A minibinder against a DUF1840 domain-containing protein

The binder covered a surface of strands, helices and adjoining loops on a DUF1840 domain-containing protein from Pseudomonadota, where a strand edge lay among largely hydrophobic side chains. All structures and binding outcomes described here were predicted by computation, and none was measured.

Target sequence: MGIVKFKSKAAGDIVMFKSNADQLFRIMGIEPSERGVIEPRDLAHAHAQLVAAVNAERMARAENPIDEDELSAEEKIALKNHVGLEQRAYPLLKMLEEAAKKEVDVHWGF

Starting binder, 66 residues: GKKLVLQASFKDKEAFEKFRKIAEEIGKKFGEKDYEEAKKLLDALEELLEENEDKVVFVNIFFYEN

A model of the two together, with the target as the first chain:
């Protein structure tokens, strides 16, 4: 288990757990790796994929509200501990947006 | 200059207090512009997170610049 540090000249470093980073990589269509780069030409696409996934989760939750009265005690605890994709992706979304504007890369593991 | 943001959720109060104390010290060193010591504390925080991943629900650490 470990952490991933995203770096770019457009923003300060981001630290997150590798499990979280790997989820974001899969959403962006990037094979998870210890070391990598998103070139400036690919930043807008990666950003759009993350935005689309965040919007999809938001829409799914709005259309299927959880009825807490039907949940067991264990299910209620799990719901309280859930951190949504928007919160998990937030700093990377900001970094991708700024890096795309400034035409600089985003990298990790170096 | 730079400002450290720690977004975190913890499974219990003991875990929260441990990380809160380190985060406060990092913020203090940034305010004092002691970036060498702030970096050392950030490295320690990262190691502590790796050692305690099972007690942390969620964490993002990033910098905000203004």
């Amino acid at each position: 288990m470990g952490i991933v540090k995203f770096k770019s000249k457009a923003a300060g470093d981001i630290v997150m757990f590798k499990s979280n980073a790997d989820q974001l990589f899969r959403i962006m269509g990037i094979e998870p790796s210890e070391r990598g780069v998103i070139e400036p030409r690919d930043l807008a696409h990666a950003h759009a994929q993350l935005v689309a996934a965040v919007n999809a989760e938001r829409m799914a939750r709005a259309e299927n509200p959880i009825d807490e009265d039907e949940l067991s005690a264990e299910e209620k605890i799990a719901l309280k501990n859930h951190v949504g994709l928007e919160q998990r992706a937030y700093p990377l979304l900001k970094m991708l947006e700024e890096a795309a504007k400034k035409e600089v890369d985003v990298h990790w593991g170096f | 200059g730079k400002k450290l943001v720690l977004q975190a959720s913890f499974k219990d109060k003991e875990a929260f207090e441990k990380f809160r104390k380190i985060a406060e010290e990092i913020g203090k060193k940034f305010g004092e512009k002691d970036y060498e010591e702030a970096k050392k504390l950030l490295d320690a925080l990262e190691e502590l997170l790796e050692e305690n991943e099972d007690k942390v629900v969620f964490v993002n650490i990033f910098f905000y610049e203004n």

The binder's second strand paired with the backbone of target Val15, and its side chains reached target Ile14, Phe17 and a helical patch formed by Gln87, Arg88, Tyr90 and Pro91. The binder's second helix lay over target Met1, Ile3, Lys5, Val15 and Phe17. Each design made one swap in the current lead, meaning the best binder up to that point, beginning with the starting sequence.

Design 1. Asp43Glu lengthened an acidic residue in the binder's second helix that had no persistent contact with the target. The swap was predicted to be detrimental to binding and was dropped. The variant could not be placed reliably on the target, and the contacts offered no explanation.

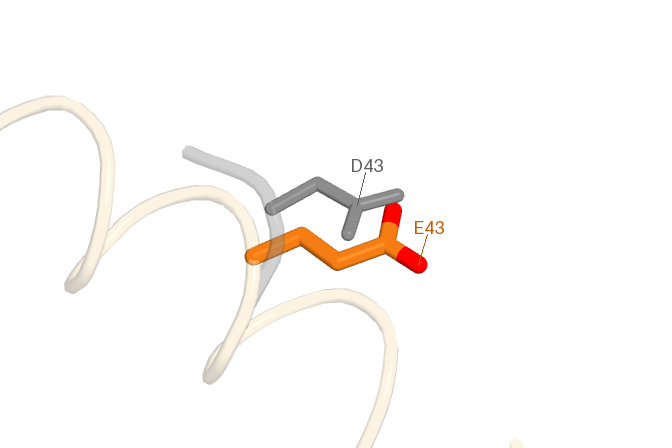
Asp43Glu, with the old side chain in gray and the new in orange; target residues, blue in other close-ups, were too distant to draw. Throughout, dashed lines are the polar contacts of just the one model drawn; some don't hold up in repeat predictions, and the text doesn't count them.

Design 2. Leu49Ile altered a second-helix residue that rested against target Phe17. The result was likely a poorer binder than the current lead, which remained the starting sequence. No dependable bound arrangement emerged. Isoleucine branches closer to the backbone than leucine, which may have suited both the helix and the aromatic contact less well.

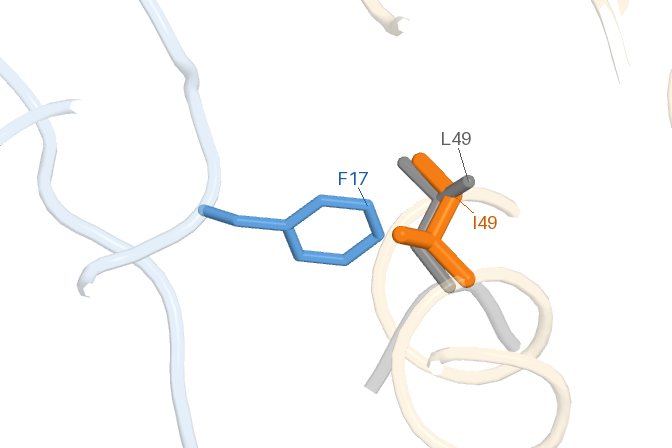
Leu49Ile, laid onto the earlier design's pose, beside target Phe17.

Design 3. Ile26Leu changed a first-helix residue that made no lasting target contact. Predicted affinity increased relative to the current lead, and the swap was carried forward. Leu26 also stayed off the interface, so any benefit was presumably indirect, perhaps through leucine's greater preference for helices or a better fit within the binder.

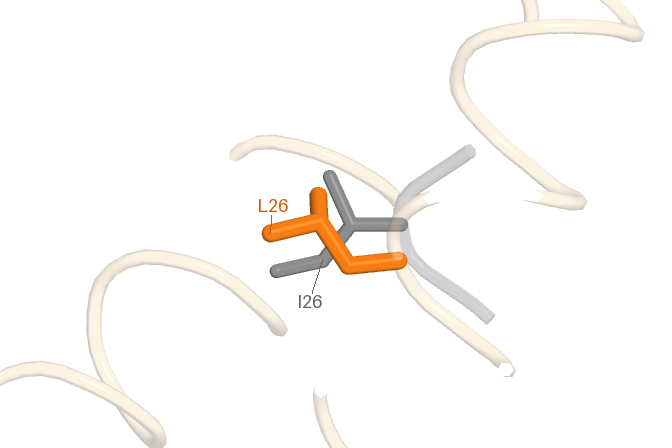
Ile26Leu, with no target residue near enough to draw.

Design 4. Glu53Ile replaced a second-helix glutamate that lay against target Phe17. Under this swap, modelled binding was far worse, and Glu53 was retained. The variant's position on the target was uncertain. Glutamate can lay its methylene groups on a ring while keeping its charged tip in water, an arrangement that a branched hydrocarbon probably could not reproduce.

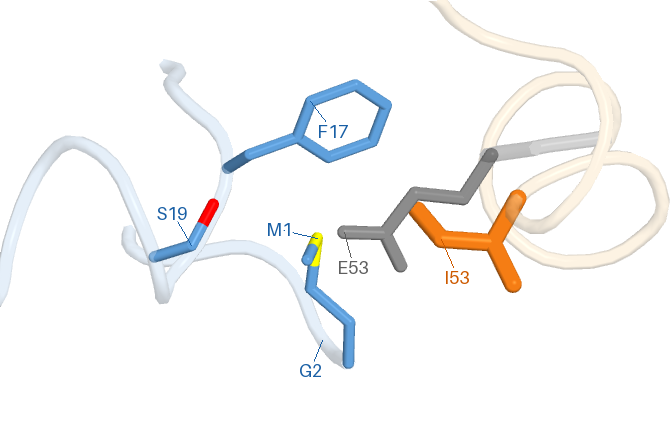
Glu53Ile with target Met1, Gly2, Phe17 and Ser19.

Design 5. Phe62Trp enlarged a second-strand ring nestled among target Ile14, Tyr90 and Pro91. Judged against the current lead, it conferred diminished predicted binding and was set aside. No trustworthy complex was obtained, possibly because this version of the binder could not readily accommodate the larger indole at the interface.

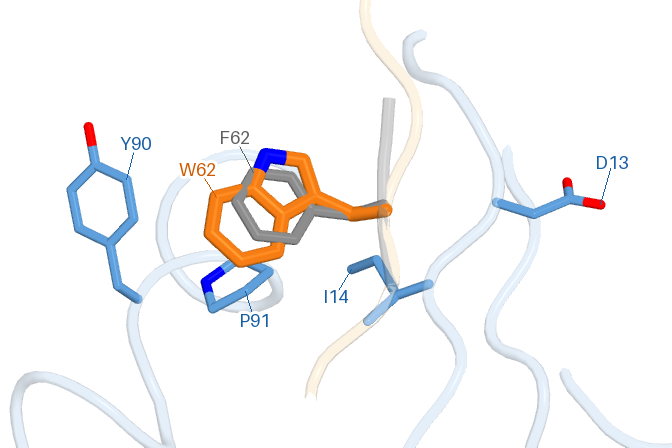
Phe62Trp with target Asp13, Ile14, Tyr90 and Pro91.

Design 6. Glu46Ile removed a second-helix glutamate that touched target Val15 and Lys5 and formed a salt bridge with the latter. When it came to this swap, computed binding got better, and the variant became the current lead. Ile46 kept the Val15 contact and exchanged Lys5 for target Ile3. Covering two hydrophobic strand residues was apparently worth more than the charge pair.

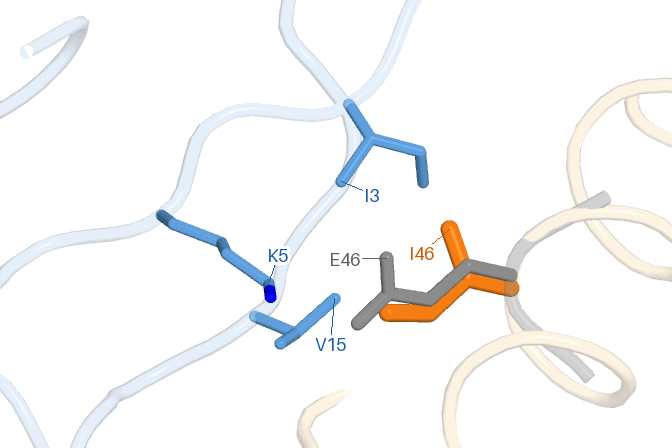
Glu46Ile with target Ile3, Lys5 and Val15.

Design 7. Phe62Trp was tried on the binder now carrying Ile46, where Phe62 still met target Ile14, Tyr90 and Pro91. Applied to this binder, it was predicted to be detrimental and was not kept. Trp62 touched the same three residues. Binder Phe63 gained a backbone hydrogen bond with target Asp13, while binder Ile61 lost its packing against target Val15. The larger ring may have shifted the strand at a net cost.

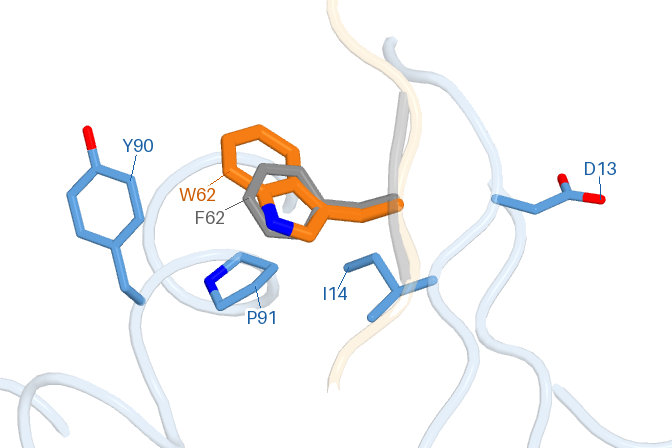
Phe62Trp among target Asp13, Ile14, Tyr90 and Pro91.

Design 8. Gln7Asp put a shorter, acidic side chain on the first strand, where glutamine had only grazed target Gln87. This was likely a better binder than the current lead, and it took over. Asp7 sat against Gln87 and formed a hydrogen bond with it. The compact carboxylate, a good acceptor, plausibly turned a marginal contact into a defined one.

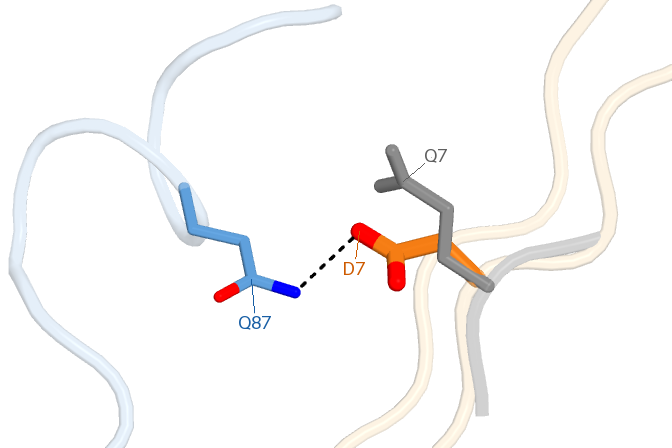
Gln7Asp beside target Gln87.

Design 9. Phe58Ala removed a second-strand ring that contacted target Val83, Gln87 and Arg88. Expected affinity decreased sharply relative to the current lead, so Phe58 stayed. No reliable binding mode was found. A methyl group probably could not fill the space against the valine and the aliphatic stems of the two polar residues.

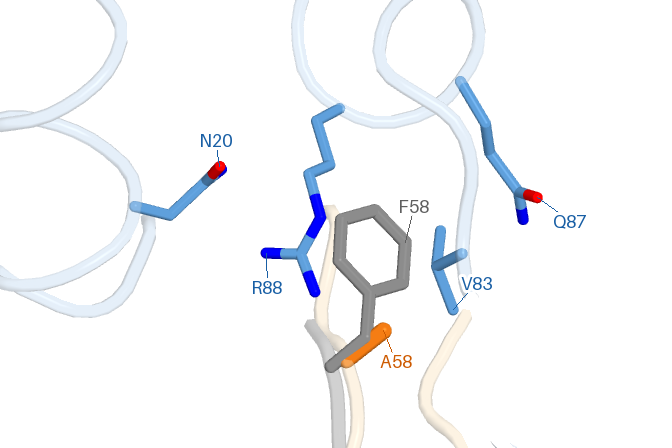
Phe58Ala, laid onto the earlier design's pose, with target Asn20, Val83, Gln87 and Arg88.

Design 10. Ala23Val added bulk at a first-helix position with no consistent target contact. Under this swap, predicted binding was better, and Val23 was carried forward. The valine did not engage the target either. It may have filled space within the binder, although the interface contacts could not account for the gain.

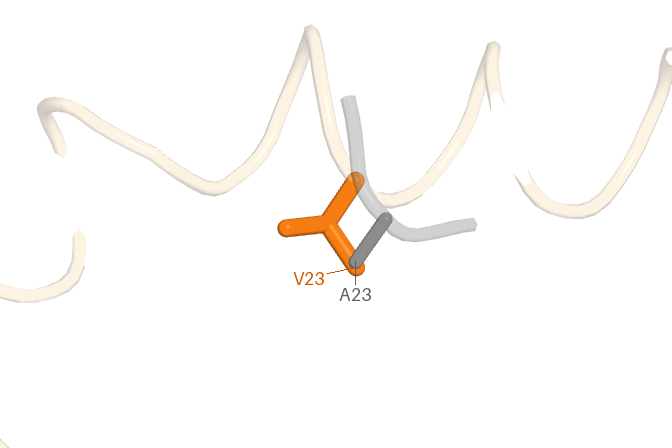
Ala23Val, with no target residue near enough to draw.

Design 11. Ser9Ala took the hydroxyl from a first-strand residue that just brushed target Val83. Judged against the current lead, it conferred no appreciable change in modelled binding, and Ser9 remained. Alanine made the same glancing contact, suggesting that the hydroxyl contributed little.

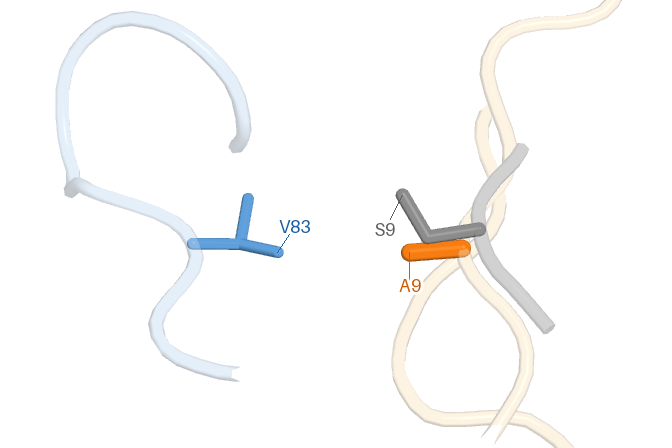
Ser9Ala beside target Val83.

Design 12. Phe62Trp was made with Gln7Asp+Ala23Val now in place, again replacing a ring that lay against target Ile14, Tyr90 and Pro91. Here predicted binding got better, and the variant became the current lead. Trp62 kept those three partners. As in design 7, binder Phe63 gained a backbone hydrogen bond with target Asp13 and binder Ile61 lost its packing against target Val15. This time Phe63 also leaned on Asp13, and binder Glu53 formed a hydrogen bond with target Ser19. The intervening swaps may have let the binder settle differently around the indole, but neither could be singled out as the cause.

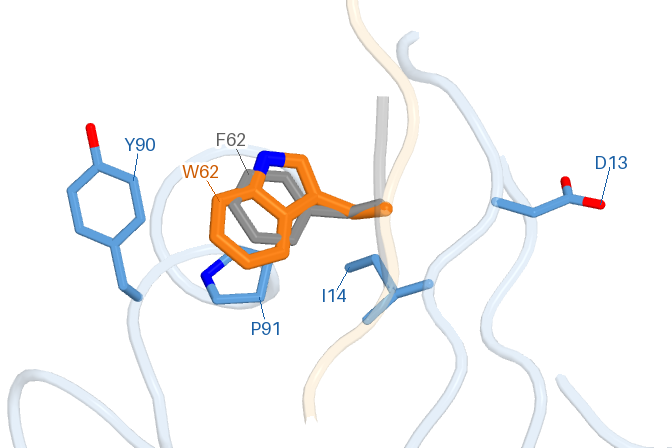
Phe62Trp alongside target Asp13, Ile14, Tyr90 and Pro91.

Design 13. Ile61Met changed the second-strand residue whose backbone was hydrogen bonded to that of target Val15. The swap was predicted to be strongly detrimental to binding and was discarded. Met61 kept the bond and even restored packing against Val15, so the contacts did not explain the loss. Isoleucine's beta branching favors strands and may have braced this one better than flexible methionine.

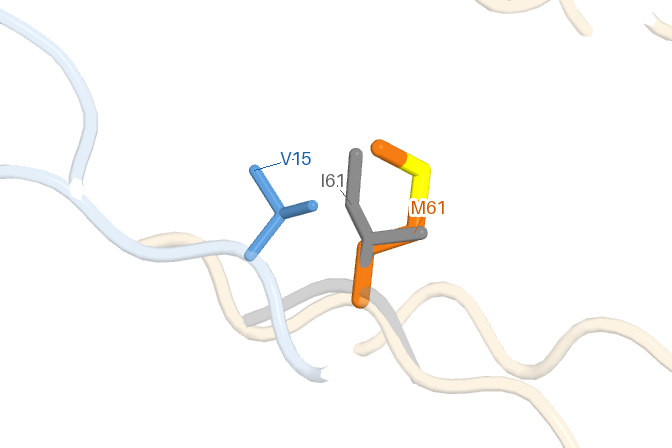
Ile61Met beside target Val15.

Design 14. Val57Pro introduced proline at the start of the second strand, where valine had touched target Asn81. The variant was likely on par with the current lead and was not adopted. Pro57 gave up Asn81 and only skimmed target Arg88, while binder Ile61 regained its packing against target Val15. These changes may have offset each other, or each may have mattered little.

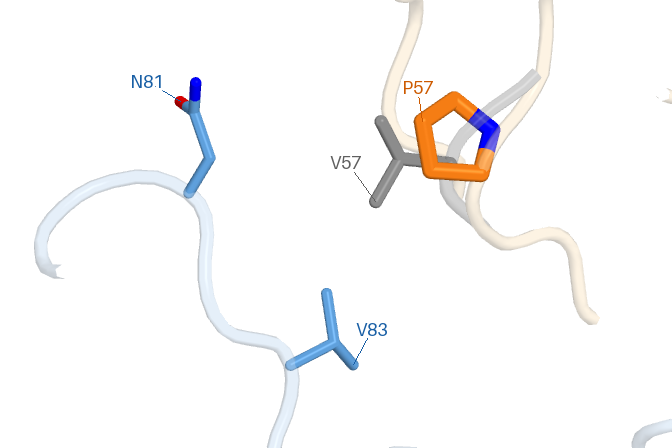
Val57Pro with target Asn81 and Val83.

Design 15. Leu49Met placed a longer, unbranched side chain where the second helix met target Phe17. Computed affinity fell steeply relative to the current lead, and Leu49 was kept. Met49 reached target Ile3 and Val15 as well as Phe17, and binder Asn60 picked up target Met16, but the hydrogen bond from binder Glu53 to target Ser19 disappeared. Taken with design 2, this suggested that leucine's particular shape mattered more than breadth of contact.

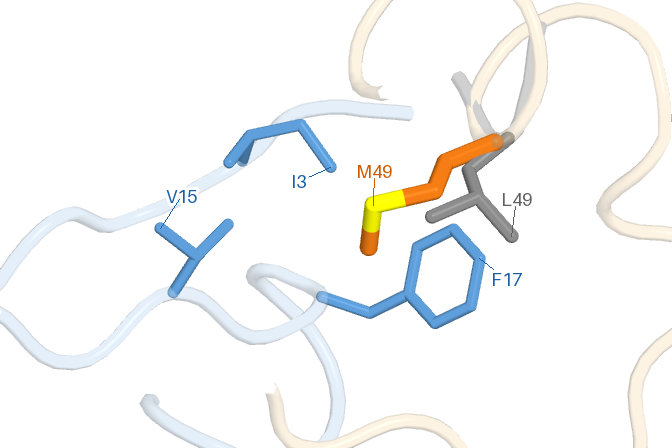
Leu49Met with target Ile3, Val15 and Phe17.

Design 16. Asn60Thr replaced a second-strand asparagine that hydrogen bonded to the backbone of target Gln87 and Arg88 and rested on target Pro91. Under this swap, predicted binding was far worse, so Asn60 stayed. Thr60 retained only the Pro91 contact. Its shorter side chain probably could not reach the backbone groups that the amide had engaged.

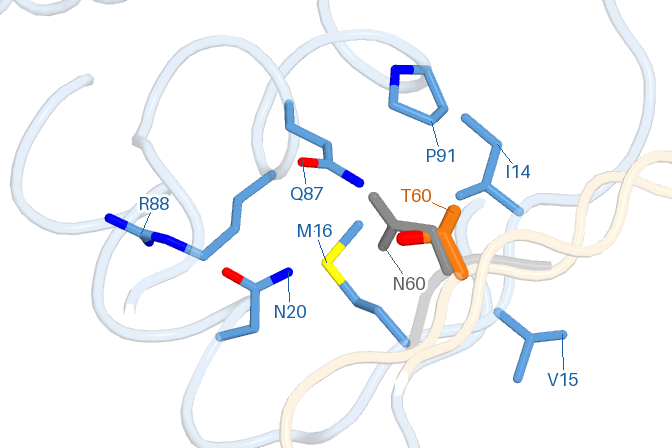
Asn60Thr with nearby target residues, including Gln87, Arg88 and Pro91.

Design 17. Glu50Val changed a second-helix glutamate that lay against target Ile3 and hydrogen bonded to the backbone of target Gly2. Judged against the current lead, it left expected binding about the same, and Glu50 remained. Val50 kept the Ile3 contact without the hydrogen bond, implying that the bond was dispensable or that hydrophobic packing made up for it.

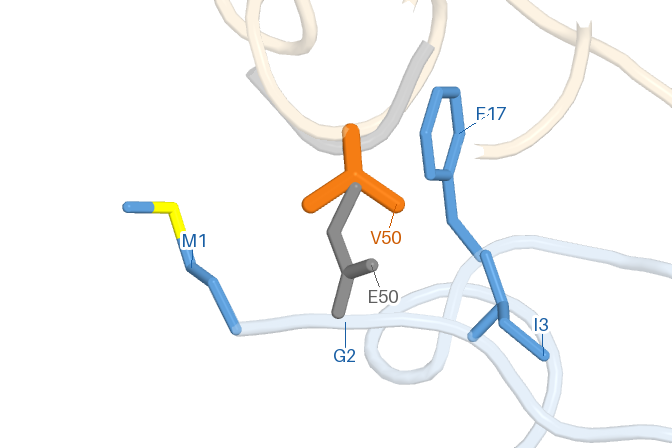
Glu50Val with target Met1, Gly2, Ile3 and Phe17.

The best binder overall was design 12, carrying Gln7Asp+Ala23Val+Ile26Leu+Glu46Ile+Phe62Trp. It was predicted to bind far better than the starting sequence, and its interface was modelled with confidence.

Final binder: GKKLVLDASFKDKEAFEKFRKIVEELGKKFGEKDYEEAKKLLDALIELLEENEDKVVFVNIWFYEN

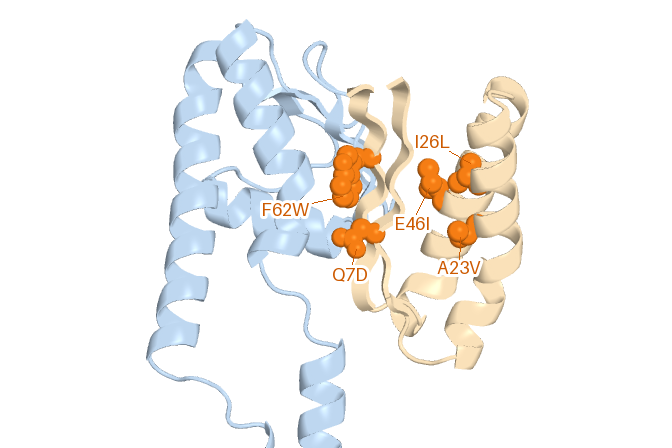
The final complex, with the target in pale blue, the binder in pale orange and the side chains that differ from the start as orange spheres.

The predictions favored a binder whose second strand paired with the backbone of target Val15 and Asp13, through binder Ile61 and Phe63 respectively. That strand did best with a large ring at 58 against target Val83, Gln87 and Arg88, an asparagine at 60 to reach the target helix backbone, and isoleucine rather than methionine at 61. An aromatic ring at 62 covered target Ile14, Tyr90 and Pro91, with tryptophan preferred over phenylalanine only once the other retained swaps were present.

On the binder's second helix, the predictions favored hydrophobic isoleucine at 46 over target Ile3 and Val15, leucine at 49 against target Phe17, and glutamate at 53 spanning target Phe17 and Ser19. Elsewhere in the binder, a short hydrogen bond acceptor at 7 suited target Gln87, and Val23 and Leu26 helped from outside the interface. Positions 9, 50 and 57 each tolerated the one alternative tried.

The binder changes to avoid, according to the predictions, were stripping the ring from 58, losing the amide at 60, placing isoleucine at 49 or 53, lengthening Asp43, and using methionine at 49 or 61, where it touched more of the target yet gave far poorer predicted binding.